Mutating a nanobody against a SnoaL-like protein

The starting design is a nanobody directed at a SnoaL-like domain-containing protein from Actinomycetes. All structures and effects on binding described here are computed, and none has been tested experimentally.

Target sequence: MTTNETAVSTTSVTALYARQSHAIDNGDAAVWAGTFTPDGSFSSPTFGDPIVGTEALTRFAEGVYADLQAEGVRQRHWLNSVDVDTPASTARAYLMIVRVDAEGTPSLLRHVVITDDLAVTDTGELRVRARQVRRDP

Starting nanobody: QVQLQESGGGLVQPGGSLRLSCIASGRTRGINIMGWFRQVPGKERTFVSGIYIKIGDTYYVNSVKGRFTISRDRAKNTVYLQMNSLKPEDTAVYYCAAESTTEFEDYWGQGTQVTVSS

Backbone model:
């Protein structure tokens, strides 16, 4: 019986992703940034250069929410099909972003694939250490 | 939709300087990163430089570090590439690129030719 499987598991990763999605969708930028490690990174699919660290990640998430508010729209991040590699501490998932416009009409904005390197904190909490996003061609 | 328009390319001698500009128009609010790629005929487009628009972090391919500087003017939705100490190897078509946070979509300009020769 291993504690690594309990700490990095489909259940724990799915819970992390749910908290993360609610945070960015509802303007809780500090909570979203806190789902990454303090040195955590988020990589652009086109440029590849990461946003790194809590301060930069917080500013990024603040900007995302501010843009949605200015446009009068909402987004919902749906992470599903979570495929966890416990020995490697990695996860792969499909991210579907639903956009709800000012009239309340939902549409599928984007589908992407994420690949995450994960870490467990000193207090046993799961965090994203590095996120890469790939668009479908 | 986002449209990108480059300007500032041209012919310059080795050691010279050029400043490229890229103006973004259309639905630009969601753009999180802009930058430059370059392409030599028959080769793949390669990364040159990028800037995260909202936080200001900048990135460069090693071969241009110290010679090229990327900057932004958020009020004008414009990104600049100051290219100093130009070498014949820098000759290429330079493309502006942008990426949207909300759509994970990229946008590309038409390209501007930079030619470094004596």
């Amino acid at each position: 019986m291993t504690t690594n499987e309990t700490a990095v598991s489909t259940t724990s990763v799915t819970a992390l992703y749910a908290r993360q999605s609610h945070a960015i969708d509802n303007g809780d930028a500090a909570v979203w940034a806190g789902t990454f490690t303090p040195d955590g990174s988020f990589s652009s699919p086109t440029f590849g250069d990461p946003i790194v660290g809590t301060e930069a990640l917080t500013r990024f998430a603040e900007g995302v929410y501010a843009d949605l508010q200015a446009e009068g729209v909402r987004q919902r991040h749906w992470l599903n099909s979570v495929d966890v590699d416990t020995p490697a501490s990695t996860a792969r998932a499909y991210l579907m972003i639903v956009r709800v416009d000012a009239e309340g009409t939902p549409s599928l904005l984007r589908h992407v694939v994420i690949t995450d390197d994960l870490a467990v904190t000193d207090t046993g909490e799961l965090r994203v250490r590095a996120r890469q996003v790939r668009r479908d061609p | 939709q986002v449209q990108l328009q480059e300007s500032g390319g041209g012919l310059v001698q080795p050691g010279g300087s050029l400043r490229l500009s890229c103006i973004a128009s259309g639905r630009t609010r969601g753009i999180n990163i802009m930058g430059w790629f370059r392409q030599v005929p028959g080769k793949e487009r390669t990364f040159v430089s990028g800037i995260y628009i909202k936080i200001g972090d900048t990135y460069y391919v090693n071969s241009v570090k110290g010679r090229f500087t990327i900057s932004r003017d958020r009020a004008k939705n414009t990104v600049y590439l100051q290219m100093n100490s130009l070498k014949p190897e820098d000759t290429a078509v330079y493309y502006c690129a942008a990426e949207s946070t909300t759509e994970f979509e990229d946008y590309w300009g038409q390209g501007t030719q930079v030619t470094v020769s004596s």

Numbering is sequential along each chain, rather than following an antibody scheme. The binder's CDR3 loop lies against the target's strands and loops: Phe104 sits among largely nonpolar side chains, while Glu99 hydrogen-bonds to target Ser44 and Thr46 and pairs with target Arg135. CDR1 and CDR2 meet the helical stretch from target Ala56 to Glu71 and the loop around target Phe47, which the framework also touches.

Each trial is compared with the current lead, initially this design. Mutated residues always belong to the binder, and the partners they touch belong to the target.

Trial 1. Binder Tyr59 in CDR2 touches Asp49 and Pro50. In CDR3, Ala97 meets target Phe47, and Phe104 packs against Pro45, Ile97, Arg110, Val112, Val133 and Arg135. What does Y59R/A97F/F104V do?

Prediction: Binding is greatly impaired, and the model finds no reliable pose. Valine may underfill the pocket around position 104, and a ring at 97 may crowd the target loop.

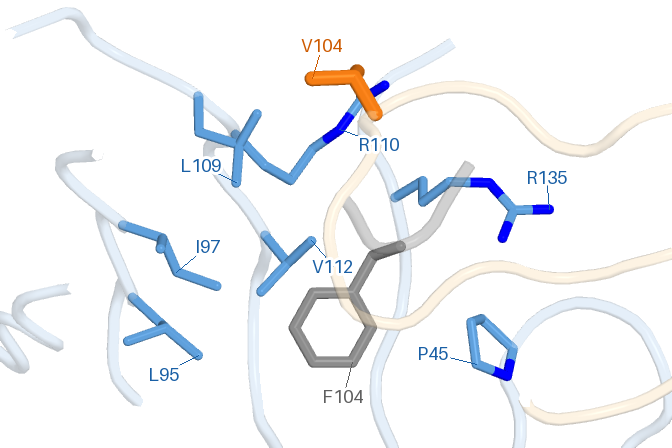
F104V on the earlier design's pose near target Pro45, Ile97 and Val112, with the old side chain gray, the new one orange and the target blue. In every panel, a dashed line is a polar contact in that particular model; some don't hold up in repeat predictions, and the text doesn't count them.

Trial 2. In CDR1, Arg29 rests on Asp67 and Ala70, and Gly35 grazes target Phe47. Glu105 in CDR3 forms a salt bridge with Arg110. How does R29S/G35A/E105V fare?

Prediction: The variant binds far more weakly, with no dependable placement. Losing both the salt bridge and arginine's reach to the acidic helix is a plausible cause.

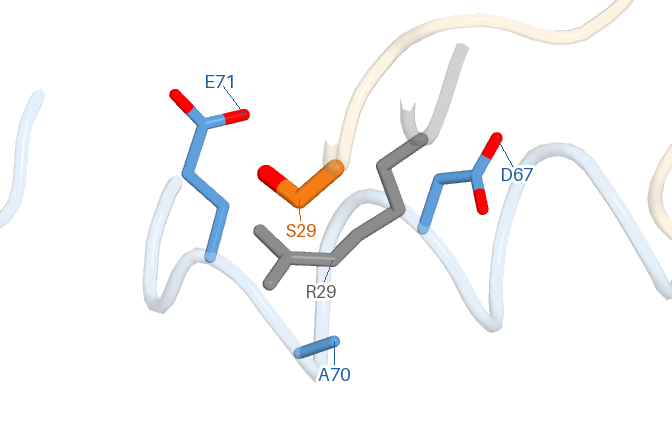
R29S beside target Asp67, Ala70 and Glu71.

Trial 3. In CDR1, Ile33 packs against target Phe47 and Met34 only brushes it. Thr102 in CDR3 lightly touches Gln75, Ile97 and Leu109. What follows from I33V/M34N/T102K?

Prediction: Binding suffers badly, and the pose becomes uncertain. Position 34 usually faces a nanobody's core, where asparagine could unsettle the fold, and lysine may fit poorly at 102.

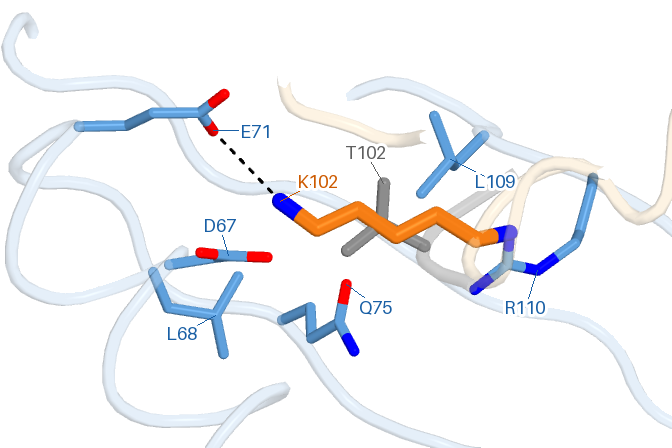
T102K near target Leu68, Gln75 and Leu109.

Trial 4. Binder Ile55 in CDR2 packs against Ile51, Ala56 and Arg59. Thr102 makes only light contact, and Asp106 in CDR3 hydrogen-bonds to Thr46 and pairs with Arg135. What does I55Y/T102I/D106Q change?

Prediction: It impairs binding. Ile102 reaches Phe60 and Val64, but Tyr55 keeps only Arg59, and Gln106 retains the hydrogen bond without the salt bridge. A poorer fit at 55 or 102 may outweigh the new packing.

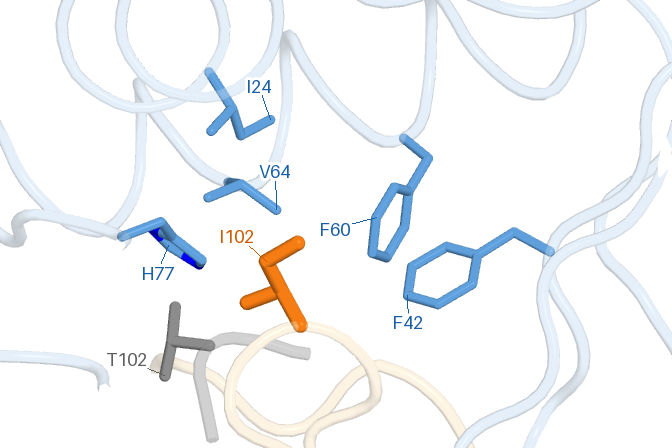
T102I near target Phe60 and Val64, with the old binder laid onto the new pose.

Trial 5. Binder Arg27 in CDR1 pairs with Glu71, though it lies near the like-charged Arg99. Tyr52 in CDR2 bonds to the Asp49 backbone and rests on Pro50 and Ile51, while Ala97 meets target Phe47. How does R27L/Y52K/A97N compare?

Prediction: It binds much more weakly, and no trustworthy pose emerges. The likely costs are a lost salt bridge and polar groups placed against nonpolar parts of the target loop.

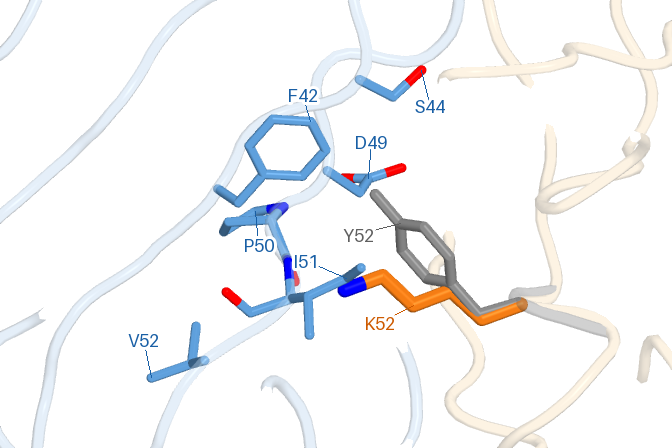
Y52K on the earlier design's pose, beside target Asp49, Pro50 and Ile51.

Trial 6. Binder Lys54 in CDR2 forms a salt bridge with Asp67, Tyr59 bonds to the Pro50 backbone, and Phe104 fills its pocket. What happens with K54T/Y59T/F104I?

Prediction: Binding is severely impaired, leaving the complex without a settled arrangement. All three side chains shrink, and branched isoleucine, though hydrophobic, probably cannot replace a flat ring.

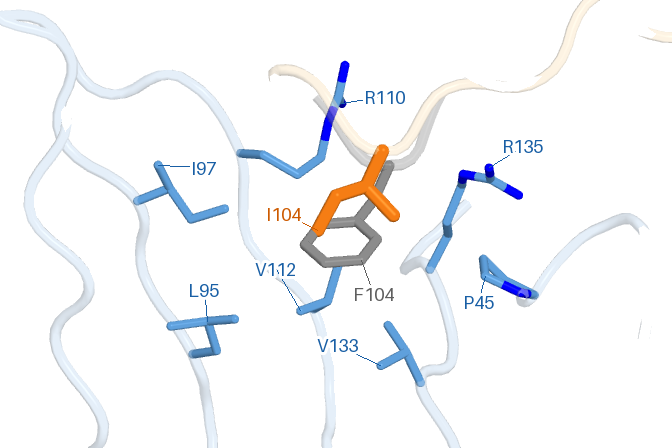
F104I among target Pro45, Ile97, Val112 and Val133.

Trial 7. Binder Ala97 lies against target Phe47, and Glu105 pairs with Arg110. What is the effect of A97N/E105G?

Prediction: Binding weakens sharply, and the model cannot place the binder with confidence. Both mutations revisit positions altered in earlier losing variants, suggesting that a small side chain at 97, an acid at 105, or both are needed.

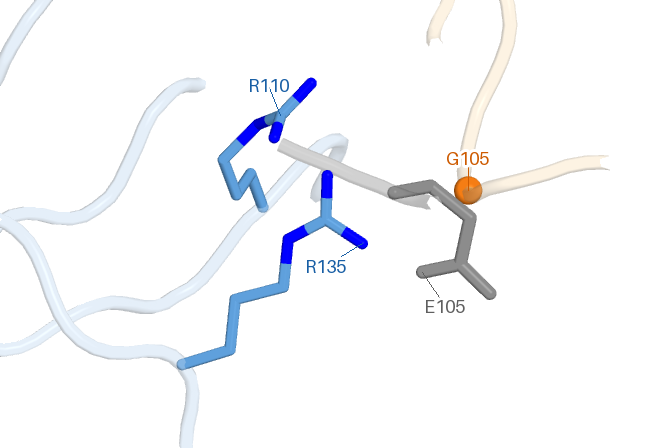
E105G near target Arg110 and Arg135.

Trial 8. In CDR3, Thr101 touches Phe60, Glu103 rests on Leu109 with a backbone bond to Arg110, and Phe104 occupies its pocket. Where does T101A/E103N/F104Y land?

Prediction: It greatly improves binding and becomes the current lead. Ala101 and Asn103 keep their predecessors' contacts, while Tyr104 gains Phe42 and gives up packing on Arg110. Smaller neighbors may let the ring seat better, but no one mutation can take the credit.

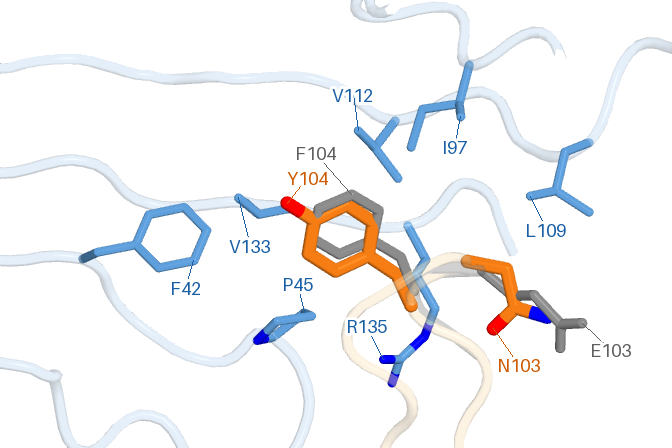
F104Y and E103N with target Phe42, Pro45, Ile97 and Leu109.

Trial 9. In the new lead, Tyr52 holds the Asp49 to Ile51 stretch, Ile55 rests on Arg59, and the Thr102 backbone bonds to Gln75. What does Y52N/I55Q/T102W do?

Prediction: The variant binds far more weakly. Trp102 packs against Val64, Leu68 and Gln75, but Asn52 has no lasting contact and Gln55 only skims Arg59. Added bulk in CDR3 apparently cannot offset the loosened CDR2.

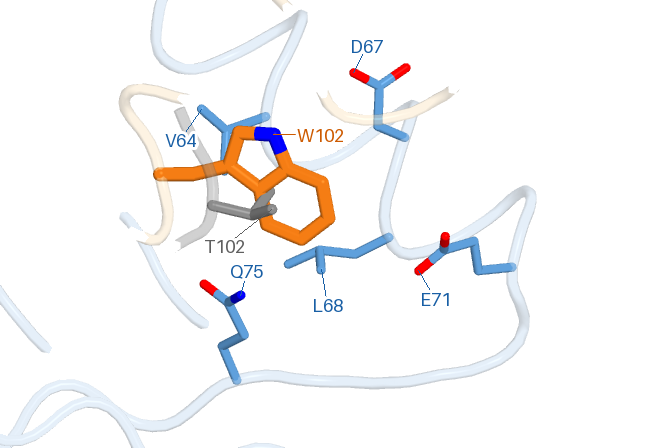
T102W against target Val64, Leu68 and Gln75.

Trial 10. Binder Arg29 touches Asp67 and Ala70, Ala101 touches Phe60, and Asp106 packs against Thr46 and pairs with Arg135. How does R29F/A101S/D106A fare?

Prediction: Binding is impaired. Phe29 meets only Glu71, Ser101 stays on Phe60, and Ala106 keeps only Thr46. Binder Asn32 and Tyr52 also lose contacts. An uncharged ring may suit the acidic helix less well than arginine does.

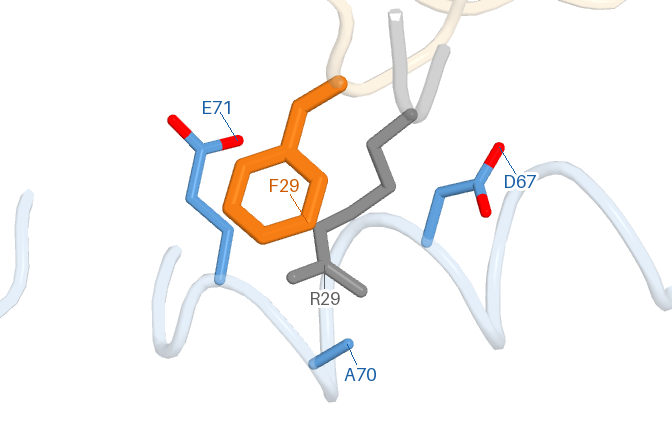
R29F beside target Asp67, Ala70 and Glu71.

Trial 11. Binder Ile33 packs against target Phe47, Lys54 pairs with Asp67 and bonds to the Arg59 backbone, and Glu105 pairs with Arg110. What comes of I33A/K54Y/E105D?

Prediction: This variant binds more tightly and takes over as the current lead. Ala33 and Asp105 preserve the old contacts. Tyr54 lies along Phe60, Gly63, Val64 and Asp67, hydrogen-bonding to the last. That broader coverage of the helix is the likeliest gain, although it is not tested alone.

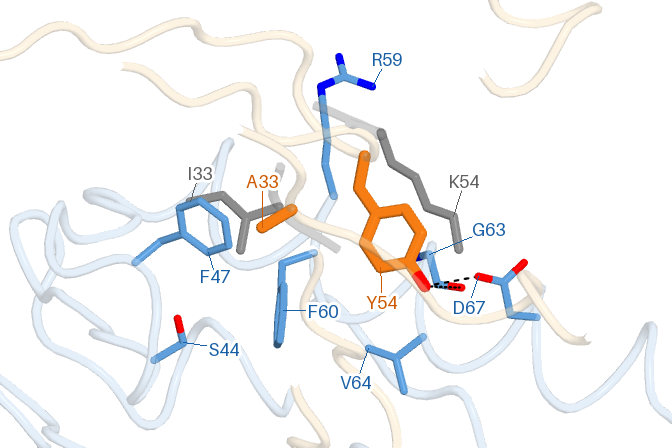
K54Y and I33A with target Phe47, Phe60, Gly63, Val64 and Asp67.

Trial 12. Binder Tyr104 packs against Phe42, Pro45, Ile97, Val112 and Val133, and Asp106 engages Thr46 and Arg135. What does Y104F/D106A change?

Prediction: Binding is essentially unchanged, so the lead stays. Phe104 keeps the same partners, while Ala106 scarcely reaches its own. Neither the hydroxyl at 104 nor the salt bridge at 106 appears essential.

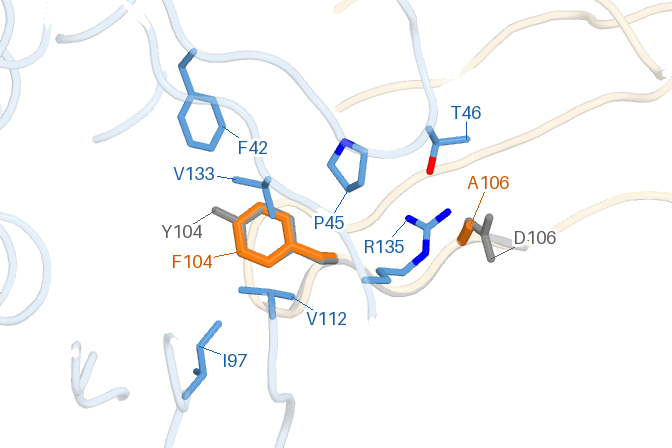
Y104F and D106A with target Phe42, Pro45, Thr46 and Arg135.

Trial 13. Binder Arg29 now spans Asp67, Ala70 and Glu71, Tyr104 fills the pocket, and Asp105 pairs with Arg110. How does R29F/Y104F/D105E compare?

Prediction: It binds more weakly. Phe104 and Glu105 retain their contacts, but Phe29 loses Asp67, and binder Ala97 slips off target Phe47. Position 29 is again a suspect, though the longer acid at 105 could contribute.

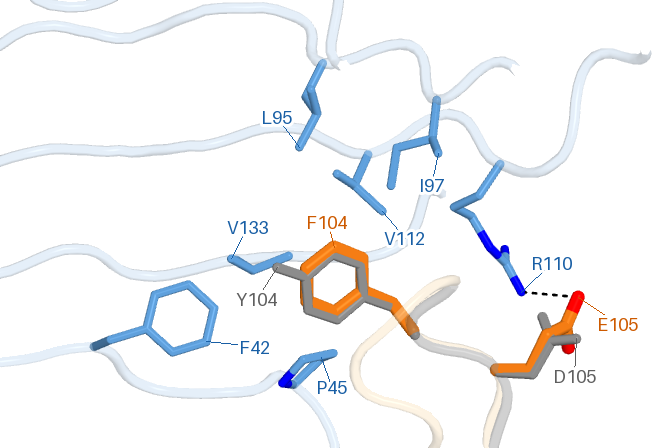
Y104F and D105E with target Phe42, Pro45, Arg110 and Val112.

Trial 14. Binder Gly35 and Ala97 both lie by target Phe47, and Ile55 packs against Ile51, Ala56 and Arg59. What happens with G35R/I55V/A97W?

Prediction: Binding is heavily impaired, and no credible pose remains. Large side chains at 35 and 97 probably take up the space that the target's ring needs.

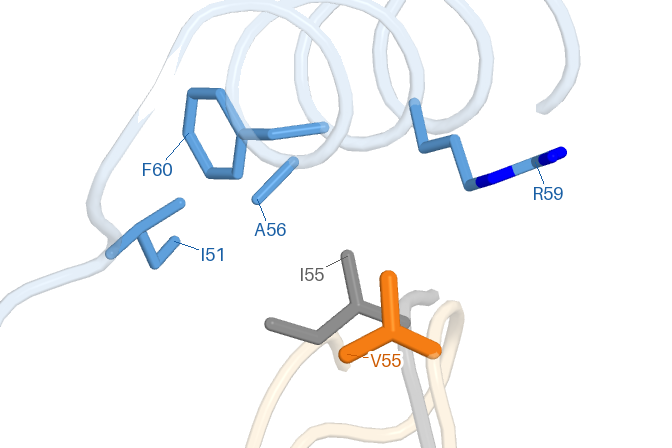
I55V on the earlier design's pose, near target Ile51, Ala56 and Arg59.

Trial 15. Binder Arg29 lies along the acidic helix, Asn103 rests on Leu109 with a backbone bond to Arg110, and Tyr104 sits in the pocket. What does R29P/N103T/Y104F do?

Prediction: It impairs binding. Thr103 and Phe104 keep the same partners, whereas Pro29 touches only Glu71. The lost arginine, perhaps with a stiffened CDR1, is the most evident explanation.

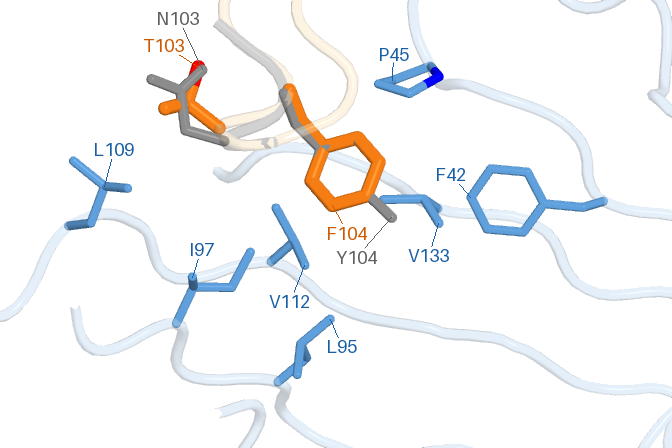
Y104F and N103T with target Phe42, Pro45, Ile97 and Leu109.

Trial 16. Binder Gly56 in CDR2 has no regular partner, while Asp106 hydrogen-bonds to Thr46 and pairs with Arg135. What is the effect of G56D/D106A?

Prediction: Binding improves, making this the current lead. Asp56 still makes no steady contact, and Ala106 only grazes Thr46 and Arg135. The contacts do not explain the gain.

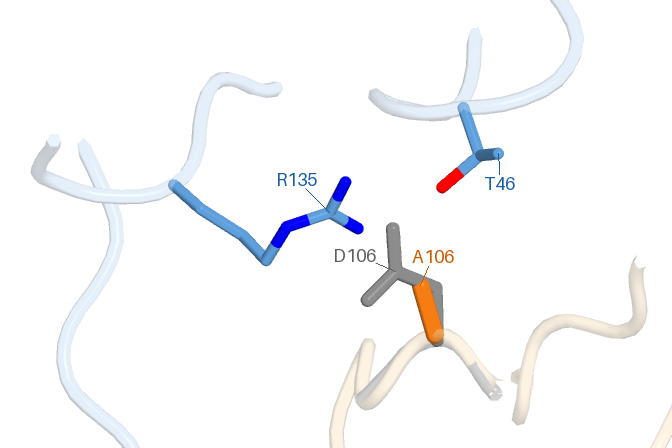
D106A beside target Thr46 and Arg135.

Trial 17. Binder Tyr59 rests on Asp49 and hydrogen-bonds to the Pro50 backbone, and Asn103 packs against Leu109. How does Y59F/N103G fare?

Prediction: The variant binds more weakly. Phe59 gains target Phe47 but, lacking a hydroxyl, loses the hydrogen bond. Gly103 keeps its backbone bond to Arg110 but leaves Leu109, and binder Thr102 loses its bond to Gln75. Either mutation could be responsible.

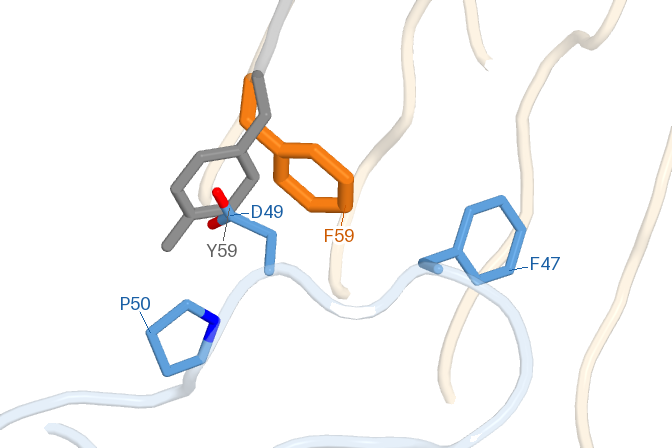
Y59F near target Phe47, Asp49 and Pro50.

The best design comes from trial 16 and carries I33A/K54Y/G56D/T101A/E103N/F104Y/E105D/D106A. It is predicted to bind far more tightly than the start, with a confidently modeled interface.

Final nanobody: QVQLQESGGGLVQPGGSLRLSCIASGRTRGINAMGWFRQVPGKERTFVSGIYIYIDDTYYVNSVKGRFTISRDRAKNTVYLQMNSLKPEDTAVYYCAAESATNYDAYWGQGTQVTVSS

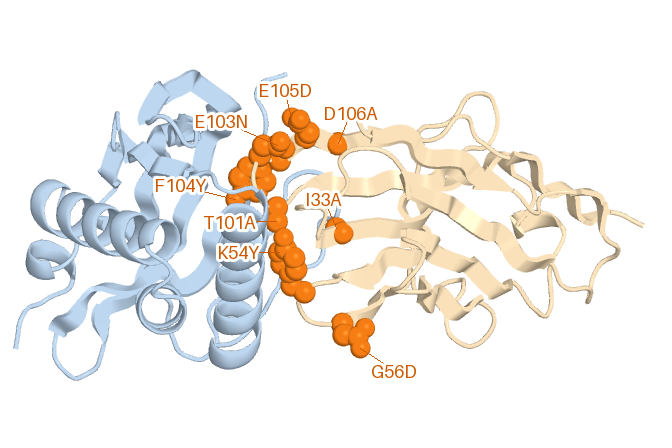
The final complex, with the target pale blue, the binder pale orange and the side chains that differ from the start as orange spheres.

In CDR3, the predictions favor an aromatic ring at binder position 104, in the pocket lined by target Phe42, Pro45, Ile97, Val112 and Val133. They also favor an acid at 105 facing target Arg110, and modest side chains from 101 to 103. Binder Glu99 is extensively bonded but never varied, while the acid at 106 appears dispensable.

Along the target's helix, the favored binder residues are arginine at 29, tyrosine at 54 and isoleucine at 55. Its Phe47 loop is best met by small residues at binder positions 33, 35 and 97, and by tyrosines at 52 and 59. The predictions argue against bulk at 35 or 97, branched aliphatic residues at 104, and giving up the charges at 29 and 105. Because the mutations always come in groups, each preference is an inference.